# Remodelling a nanobody against a bacterial PIN domain

The target was a PIN domain-containing protein from Bacteria, possibly one domain of a longer chain. PIN domains are best known from enzymes that cut RNA.

Target sequence: MKLLLDTCALIWSLEDNPCLLPETRRQISDQLNSVFISAISVWEIEIKRKKGQLKVPENLLEAISLTQFKFLSVTEHHALKAANLPDYHKDPFDRLLIAQAILEKMVIVTSDSRFGQYGVPVLNAK

The binder was a nanobody, a single antibody domain that reaches its target mainly through three loops, CDR1, CDR2 and CDR3.

Starting binder sequence: QVQLVESGGGLVQAGGSLRLSCAASGSNSVFPRMGWYRQAPGKQRELVATITILGSTNYADSVKGRFTISRDNAKNTVYLQMNSLKPEDTAVYYCRHRFWRGGEEYSYWGQGTQVTVSS

In silico complex, binder last:
């Protein structure tokens, strides 16, 4: 499977946080799965770090590079798709993540139940 | 595969300081957590300190306030600054890189570095 972590699921993974469900931890650590990190999540984390709302190292990209996680760039097609999504979810960051999952045929790892309203496969983070 | 290279051990007088280093190579792991463990003669190996990729730390009670774990992600290296050393800190210190695979926990261990604290 191709898994796309939302921002919270990424943070919990990097913290080795026990709140991740055992099955979700198994799927993220399964060598048959490819795990992707959106550029949107990098942007959101950096915003929160600068506001003092999240304790992360200043060199987040180097931290992520020590994992098996792969970066996923944002394309113009992702942006266009996100703009045309139904209004079940209004957060622009989350809309773009949903668009990426649709277009790249990925399963979203999230604790937000609203993501499933778009018909994308969801793996519950917690 | 992850390989761990430890350095910085040695002989020091009580009250002194040492800094241990553990350089890791091969970064293909999921949920990685690095740390230091120690084993004194005739005793079981015990946790000293751990650190996550995000810098969250955990310490054994016996070393809190005296030891500091830190990391440099660019060098994939973890450090243990040991201050106010006591003879009971004498042990072989092992670097550990632990990770998850398919829902199970695995570890790579360094060869160990000797720390000897004389009175």
């Amino acid at each position: 499977m191709k898994l796309l972590l939302d921002t919270c699921a990424l943070i919990w993974s990097l913290e080795d946080n026990p709140c991740l469900l055992p099955e979700t931890r198994r799927q993220i650590s399964d060598q048959l799965n490819s795990v992707f990190i959106s550029a949107i999540s990098v942007w959101e984390i950096e915003i929160k770090r600068k506001k003092g709302q999240l304790k992360v190292p200043e060199n987040l990209l180097e931290a992520i590079s020590l994992t098996q996680f792969k970066f996923l760039s944002v394309t113009e097609h992702h942006a266009l798709k996100a703009a045309n999504l139904p209004d079940y979810h209004k957060d622009p960051f989350d809309r773009l993540l949903i668009a990426q999952a649709i277009l790249e045929k990925m399963v979203i790892v999230t604790s937000d139940s609203r993501f499933g309203q778009y018909g994308v496969p969801v793996l519950n983070a917690k | 595969q992850v390989q761990l290279v430890e350095s910085g051990g040695g002989l020091v007088q009580a009250g002194g300081s040492l800094r241990l280093s553990c350089a890791a190579s091969g970064s293909n792991s999921v949920f990685p957590r690095m740390g230091w463990y120690r084993q004194a003669p005739g005793k079981q190996r015990e946790l000293v300190a751990t650190i996550t990729i995000l810098g969250s730390t955990n310490y054994a009670d016996s070393v809190k306030g005296r030891f500091t774990i830190s990391r440099d992600n660019a060098k994939n290296t973890v450090y243990l600054q040991m201050n106010s050393l006591k003879p009971e800190d004498t042990a072989v210190y092992y670097c550990r890189h632990r990770f998850w695979r398919g829902g199970e926990e695995y570890s790579y261990w360094g060869q160990g570095t000797q720390v000897t604290v004389s009175s």

Both chains are numbered sequentially from their first residue, not by an antibody scheme. Every structure and outcome here was computed; none has been tested at the bench.

The site on the target is mixed. Its greasy part includes I11, L14, V56, P57, A63 and L66. Nearby lie the acidic E15 and D16 and the basic R25 and R26, while S29, Q31 and Q68 offer polar contacts. In the starting model, CDR1 ran from Q68 across to D16, CDR2 covered the greasy part, and CDR3 lay along R25, S29 and Q31.

Each mutant was built on the best design so far, called the reference. A mutant predicted to bind better became the new reference; otherwise the reference stayed as it was.

## 1. Positions 28, 98 and 100

The first mutant carried N to H at position 28 in CDR1, and R to N at 98 and W to R at 100 in CDR3. In the reference, the binder's N28 packed on the target's Q68 and hydrogen-bonded to it through its backbone, R98 just reached D16, and W100 lay against R25. The predicted outcome for these mutations, with the reference as the point of comparison, was a large loss. H28 kept the backbone bond and moved onto L66, but N98 had no lasting contact and R100 sat close to the target's R25. Repulsion between those two positive charges probably contributed.

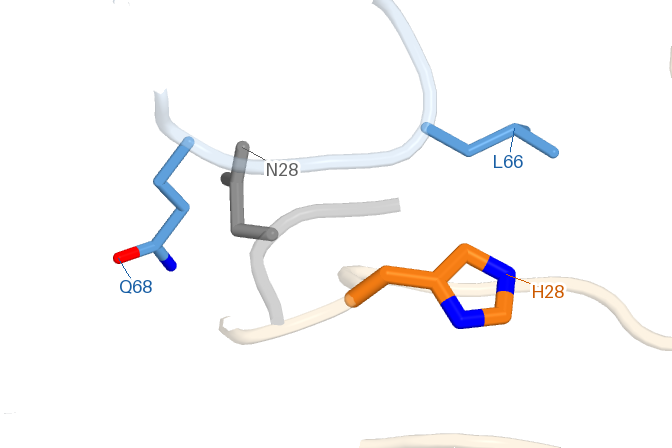
The mutation N to H at position 28, with the old side chain in gray, the new one in orange and the target's L66 and Q68 in blue. Here and below, any dashes link polar atoms that lie close in one sampled model; some don't hold up in repeat predictions, and the text doesn't count them.

## 2. Positions 31, 33 and 54

This mutant combined F to L at 31 and R to Q at 33, both in CDR1, with L to I at 54 in CDR2. F31 had packed on the target's S13, L20, R25, I28 and S29; R33 had formed a salt bridge with D16; L54 had rested on L14, E15, V56 and P57. The binder was changed at all three places, and what followed for predicted binding was impairment. I54 kept its predecessor's contacts, but L31 touched only S13 and F69, and Q33 merely grazed D16. The likeliest reason is that neutral glutamine could not replace arginine's charge pairing, with the smaller L31 perhaps adding to the loss.

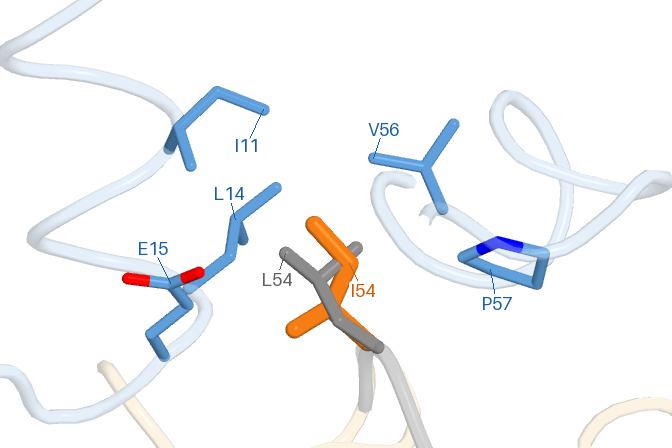
The mutation L to I at position 54, beside the target's I11, L14, E15, V56 and P57.

## 3. Positions 31, 33 and 102

Next came F to D at 31, R to Y at 33 and G to W at 102. The first two replaced the aromatic contact and the salt bridge just described. In CDR3, G102 had paired with the target's S29 through backbone hydrogen bonds. Owing to these mutations, the complex was predicted to weaken greatly. The model gave no reliable placement for this mutant, so its new contacts cannot be read. Losing the positive charge opposite D16 is a plausible cause, though three changes came at once.

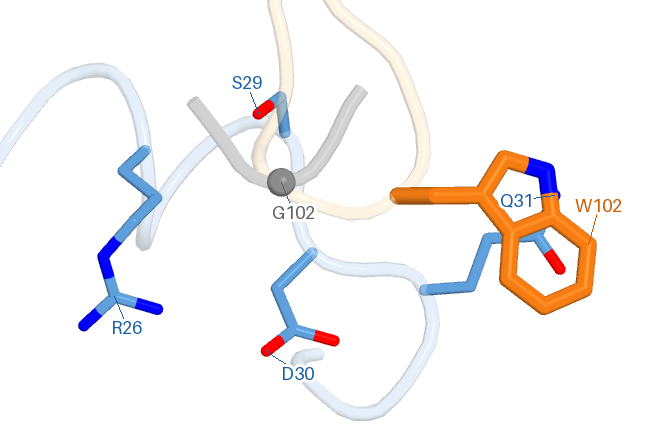
The mutation G to W at position 102, with the target's R26, S29, D30 and Q31.

## 4. Positions 101, 102 and 103

Three neighbours in CDR3 changed together: R to H at 101, G to L at 102 and G to D at 103. R101 had packed on the target's Q31, while both glycines had hydrogen-bonded to its S29. As a result, predicted affinity toward the target was lost, though not drastically. H101 turned to R25, and neither L102 nor D103 held a steady contact. W100 gained S13 and I28, and P32 gained D16, but V30 let go of I28 and S29, and F31 of S13. The bulkier residues may have fitted poorly where glycines had sat against S29.

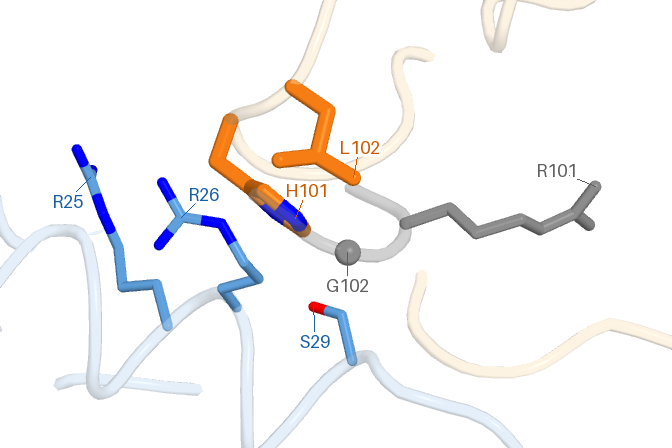
The mutations R to H at position 101 and G to L at position 102, with the old binder laid onto the new pose and the target's R25, R26 and S29 shown.

## 5. Positions 27, 31 and 54

Here S became V at 27, F became Y at 31 and L became V at 54. S27 had packed on the target's L66; F31 and L54 held their broad contacts as before. With these swapped in, the binder ended up a weaker one by prediction. Y31 kept most of the old surface, added D16 and hydrogen-bonded to the backbone of R25, and W100 gained a hydrogen bond to D16. Against that, V27 only skimmed L66 and V54 lost V56. The shorter valine at 54 may have filled the greasy part less well, but the contacts do not fully explain the result.

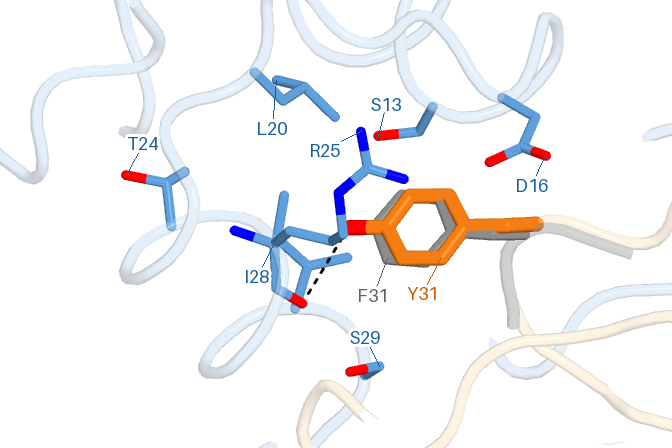
The mutation F to Y at position 31, among the target's S13, D16, L20, T24, R25, I28 and S29.

## 6. Positions 27, 53 and 102

This mutant paired S to L at 27 with I to W at 53 in CDR2 and G to L at 102. S27 had rested on the target's L66, I53 on A63, and G102 had been bonded to S29. With these introduced, the computed verdict for binding was severe impairment. No trustworthy pose emerged, so the fate of each contact is unknown. Tryptophan is much larger than isoleucine and may have been too bulky beside A63.

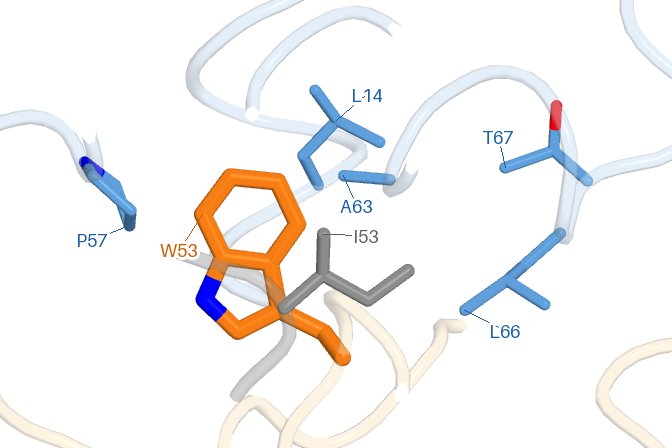
The mutation I to W at position 53, with the target's L14, P57, A63, L66 and T67.

## 7. Positions 29, 30 and 101

CDR1 took S to F at 29 and V to L at 30, and CDR3 took R to P at 101. The binder's S29 had paired backbone to backbone with the target's Q68, V30 had packed on I28, S29 and Q68, and R101 on Q31. The predicted outcome, set against the reference, was a loss. The binder shifted on the target. F29 lay on T67 and Q68, L30 moved to L66, and P101 made only faint contact. R33 and I53 gained hydrogen bonds to D16 and L14, but N28 lost its bond to Q68, and F31 lost S13 and L20. The larger CDR1 side chains may have forced the shift.

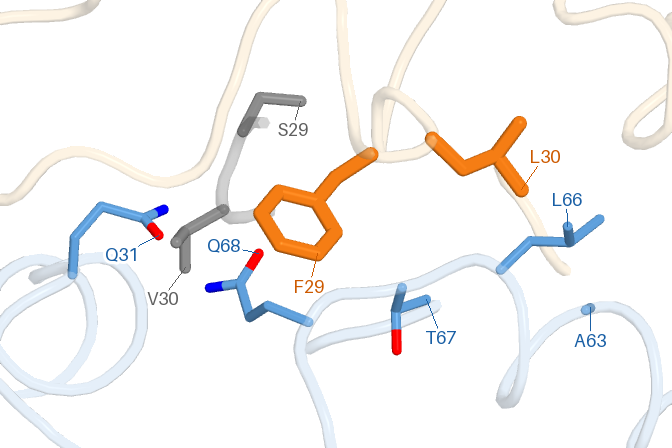
The mutations V to L at position 30 and S to F at position 29, with the old binder laid onto the new pose and the target's Q31, A63, L66, T67 and Q68 shown.

## 8. Positions 54 and 102

Only two mutations were made: L to I at 54 and G to L at 102. L54 had covered L14, E15, V56 and P57, and G102 had been bonded to the target's S29. The binder was changed in CDR2 and CDR3, and what followed for modelled binding was impairment. I54 lost V56. L102 kept one backbone bond with S29 and added Q31. R33 gained hydrogen bonds to the backbones of E15 and D16, and A74 gained one to E62, while N28 lost its bond to Q68, V30 left Q68 and N76 left L66. With gains and losses this mixed, the contacts do not settle the cause.

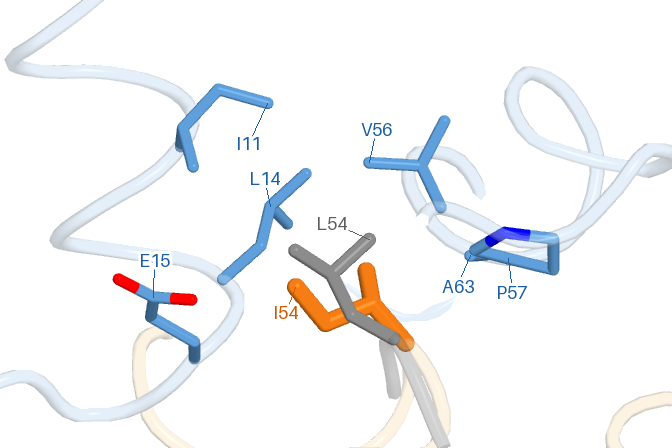
The mutation L to I at position 54, with the target's I11, L14, E15, V56, P57 and A63.

## 9. Positions 27, 54 and 102

S to T at 27, L to F at 54 and G to S at 102 came next. The old residues had touched the target's L66, its greasy part around L14 and P57, and S29, respectively. Owing to these mutations, the complex was predicted to weaken greatly. Again the model could not place the binder dependably. Phenylalanine is greasy like leucine but larger and flat, so poor fit at 54 is one possible reason.

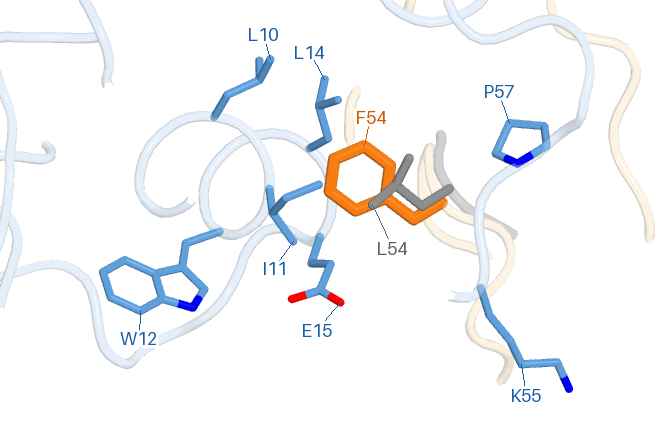
The mutation L to F at position 54, with the mutant laid onto the earlier design's pose and the target's L10, I11, W12, L14, E15, K55 and P57 shown.

## 10. Positions 100, 101 and 102

CDR3 changed at three adjacent places: W to H at 100, R to T at 101 and G to M at 102. W100 had packed on the target's R25, R101 on Q31, and G102 had been bonded to S29. As a result, predicted affinity toward the target was lost. H100 made only faint contact with D16, R25 and S29. T101 hydrogen-bonded to Q31, and M102 packed there while keeping one backbone bond with S29. I53 gained L66 and F31 lost S29. The smaller histidine ring probably covered R25 less well than tryptophan.

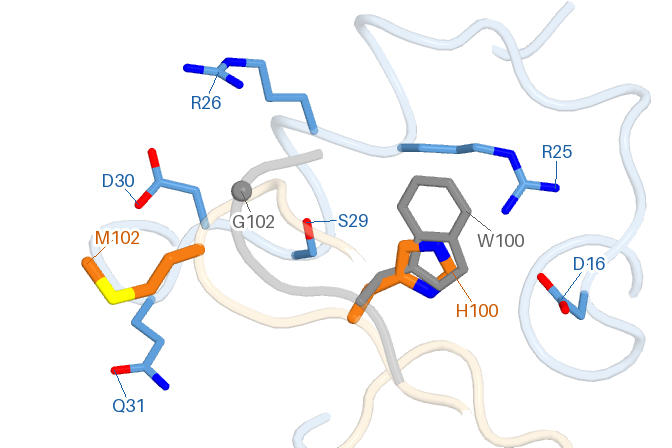
The mutations G to M at position 102 and W to H at position 100, with the target's D16, R25, R26, S29, D30 and Q31.

## 11. Positions 29 and 54

This mutant carried S to T at 29 and L to D at 54. The binder's S29 had paired with the backbone of Q68, and L54 had rested on L14, E15, V56 and P57. With both swapped in, the binder ended up far weaker by prediction. No dependable pose was found. A charged aspartate would suit neither the greasy surface nor the nearby negative E15, which probably weighed against it.

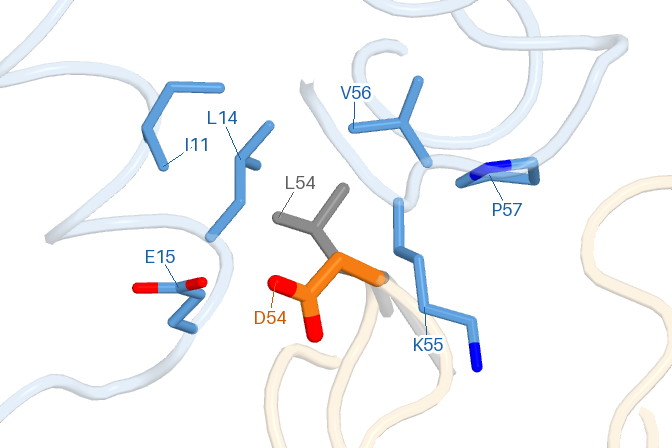
The mutation L to D at position 54, with the mutant laid onto the earlier design's pose and the target's I11, L14, E15, K55, V56 and P57 shown.

## 12. Positions 29 and 32

Two CDR1 mutations were made: S to G at 29 and P to D at 32. The binder's S29 had bonded to the target's Q68 backbone to backbone, while P32 had no steady contact. With these introduced, the computed verdict for binding was improvement, and the mutant became the new reference. G29 barely met L66 and T67, and D32 still touched nothing steadily. Elsewhere, W100 gained the target's S29 and G103 a backbone pairing with it, while V30 lost Q68, F31 lost S29 and G102 lost one of its bonds there. These exchanges roughly balance, so the contacts do not explain the gain.

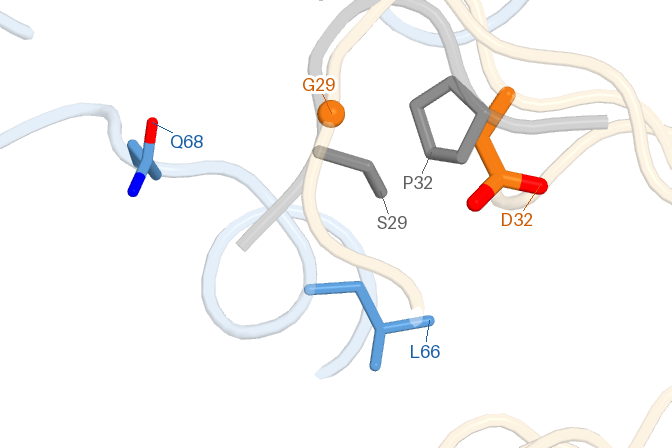
The mutations S to G at position 29 and P to D at position 32, with the target's L66 and Q68.

## 13. Positions 56, 101 and 106

Onto that reference went S to T at 56 in CDR2, with R to L at 101 and Y to R at 106 in CDR3. S56 had just brushed E15, R101 now only brushed the target's S29, and Y106 touched nothing. The predicted outcome, compared with the reference, was a gain, and all three mutations were carried forward. L101 packed on Q31, T56 still brushed E15, and R106 remained clear of the target. The new contact at 101 may have helped, but the mutations were not separated.

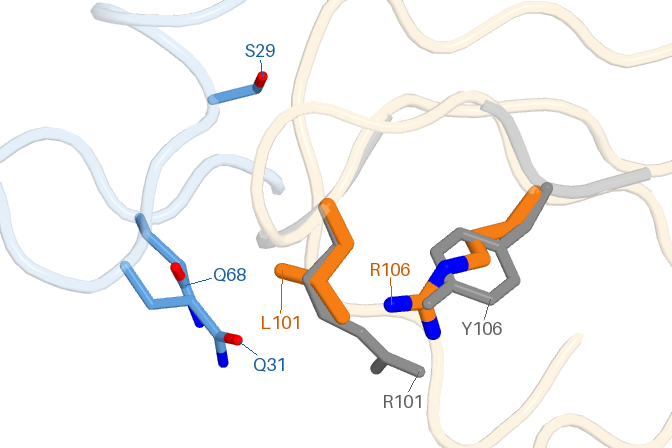
The mutations R to L at position 101 and Y to R at position 106, with the target's S29, Q31 and Q68.

## 14. Positions 30, 31 and 33

CDR1 then took V to D at 30, F to I at 31 and R to N at 33. V30 had packed on the target's S29 and F69, F31 on S13, D16, L20, R25 and I28, and R33 had kept its salt bridge with D16. The binder was changed across this loop, and what followed for predicted binding was severe impairment. D30 hydrogen-bonded to the backbone of Q68, but I31 kept only S13 and N33 just grazed D16. Losing both the wide aromatic contact and the charge pair probably outweighed the new bond.

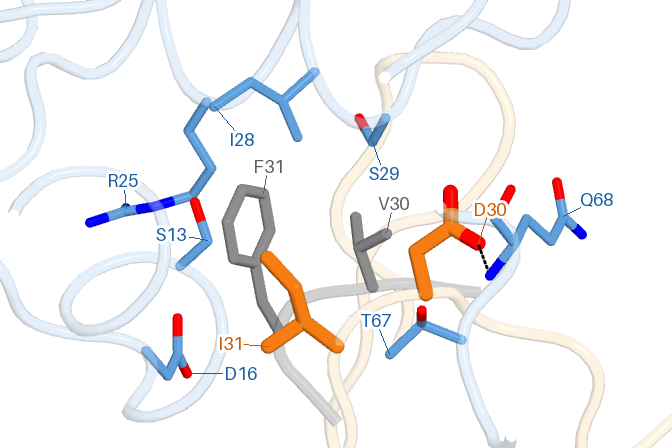
The mutations F to I at position 31 and V to D at position 30, with the target's S13, D16, R25, I28, S29, T67 and Q68.

## 15. Positions 33, 53 and 98

This mutant joined R to W at 33, I to W at 53 and R to K at 98. R33 and R98 had each formed a salt bridge with the target's D16, R98 despite lying close to R25, and I53 had packed on L14 and A63. Owing to these mutations, the complex was predicted to weaken greatly. It had no reliable pose. Tryptophan at 33 carries no charge to pair with D16, a likely part of the problem.

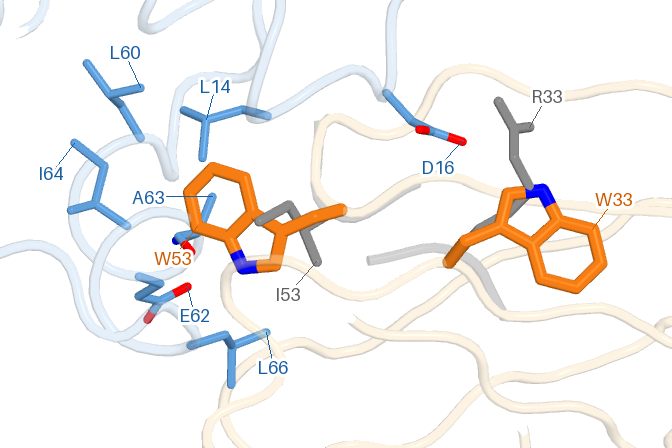
The mutations I to W at position 53 and R to W at position 33, with the mutant laid onto the earlier design's pose and the target's L14, D16, L60, E62, A63, I64 and L66 shown.

## 16. Positions 28, 53 and 107

N to T at 28, I to L at 53 and S to D at 107 were combined. N28 had packed on and hydrogen-bonded to the target's Q68, I53 had rested on L14 and A63, and S107 had made no steady contact. As a result, predicted affinity toward the target was lost by a wide margin. T28 barely met L66, L53 touched P57 instead of its former partners, and D107 stayed clear. The lost hydrogen bond at 28 may have mattered, as threonine is shorter than asparagine.

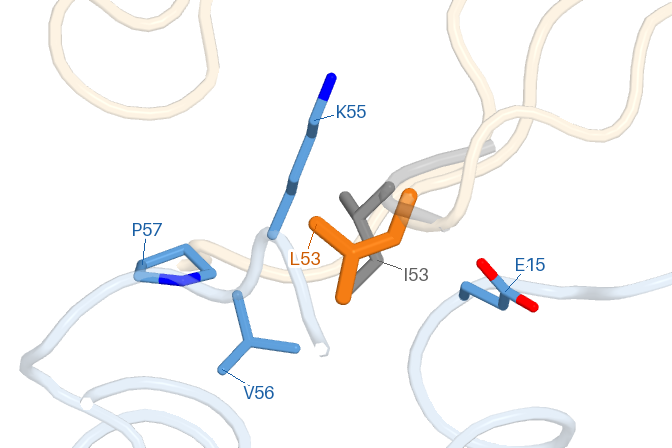
The mutation I to L at position 53, with the old binder laid onto the new pose and the target's E15, K55, V56 and P57 shown.

## 17. Positions 53, 99 and 105

The last mutant again carried I to L at 53, now with F to V at 99 and E to P at 105 in CDR3. I53 had packed on L14 and A63, while F99 and E105 had no steady contact. With these swapped in, the binder ended up a stronger one by prediction, and it became the reference. L53 packed on L14, A63 and L66 and paired with L14 backbone to backbone; V99 and P105 still touched nothing steadily. Wider greasy contact from L53 may explain part of the gain, though the other two mutations could have contributed.

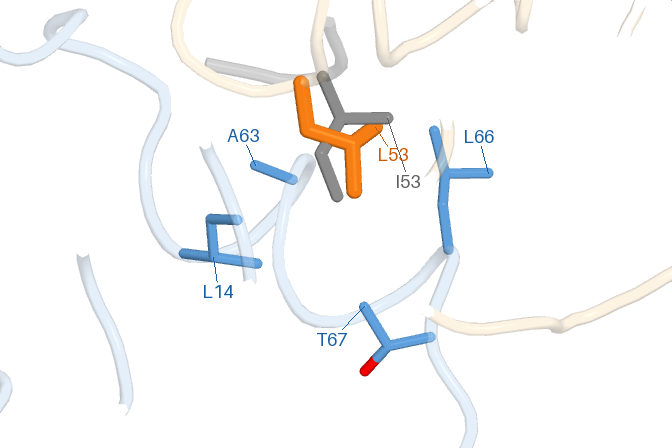
The mutation I to L at position 53, with the target's L14, A63, L66 and T67.

This last mutant was the overall best, predicted to bind far better than the starting design, with a confidently modelled interface.

Final binder sequence: QVQLVESGGGLVQAGGSLRLSCAASGSNGVFDRMGWYRQAPGKQRELVATITLLGTTNYADSVKGRFTISRDNAKNTVYLQMNSLKPEDTAVYYCRHRVWLGGEPRSYWGQGTQVTVSS

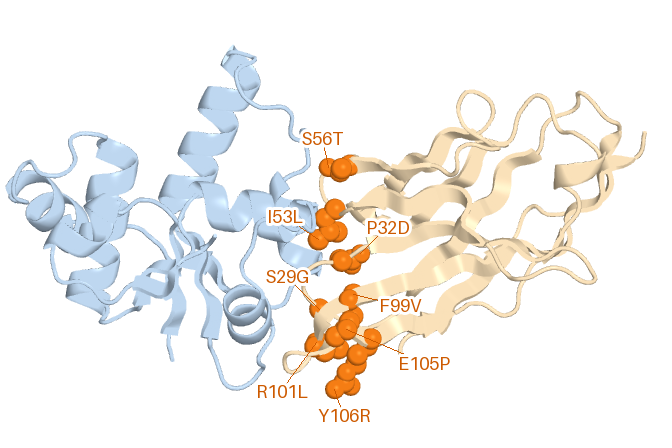
The whole final complex, with the target in pale blue, the binder in pale orange and the side chains that differ from the start as orange spheres.

## What this target wants from a binder

The predictions favor a positive charge facing the target's D16. Arginine at 33 held that salt bridge in the final model, and every mutant that replaced it, with Q, Y, N or W, fared worse. R98 also paired with D16, and its two replacements fell in losing mutants. Beside them, a broad aromatic residue at 31 suits the surface from S13 to I28. L and I lost much of that contact; Y kept most of it, so its losing mutant does not show that tyrosine itself is harmful.

For the greasy surface, the predictions favor leucine at 54, on I11, L14 and P57. Isoleucine, valine, phenylalanine and aspartate there all came in losing mutants. At 53, leucine appeared in both a large loss and a gain, so its value depends on its company and on reaching L14, A63 and L66. Tryptophan there is best avoided, since both mutants carrying it were predicted to be far worse.

In CDR3, the predictions favor tryptophan at 100 over R25, and small glycines at 102 and 103, which bond to the target's S29 through their backbones. Arginine at 100 put like charges together. In CDR1, asparagine at 28 is worth keeping for its bond to Q68, while glycine at 29 was part of a gain.

Nearly all these lessons keep some doubt, because no mutation was ever tried alone. Several changes in the improved designs, at 32, 99, 105 and 106, touched nothing steadily, so their share remains unknown.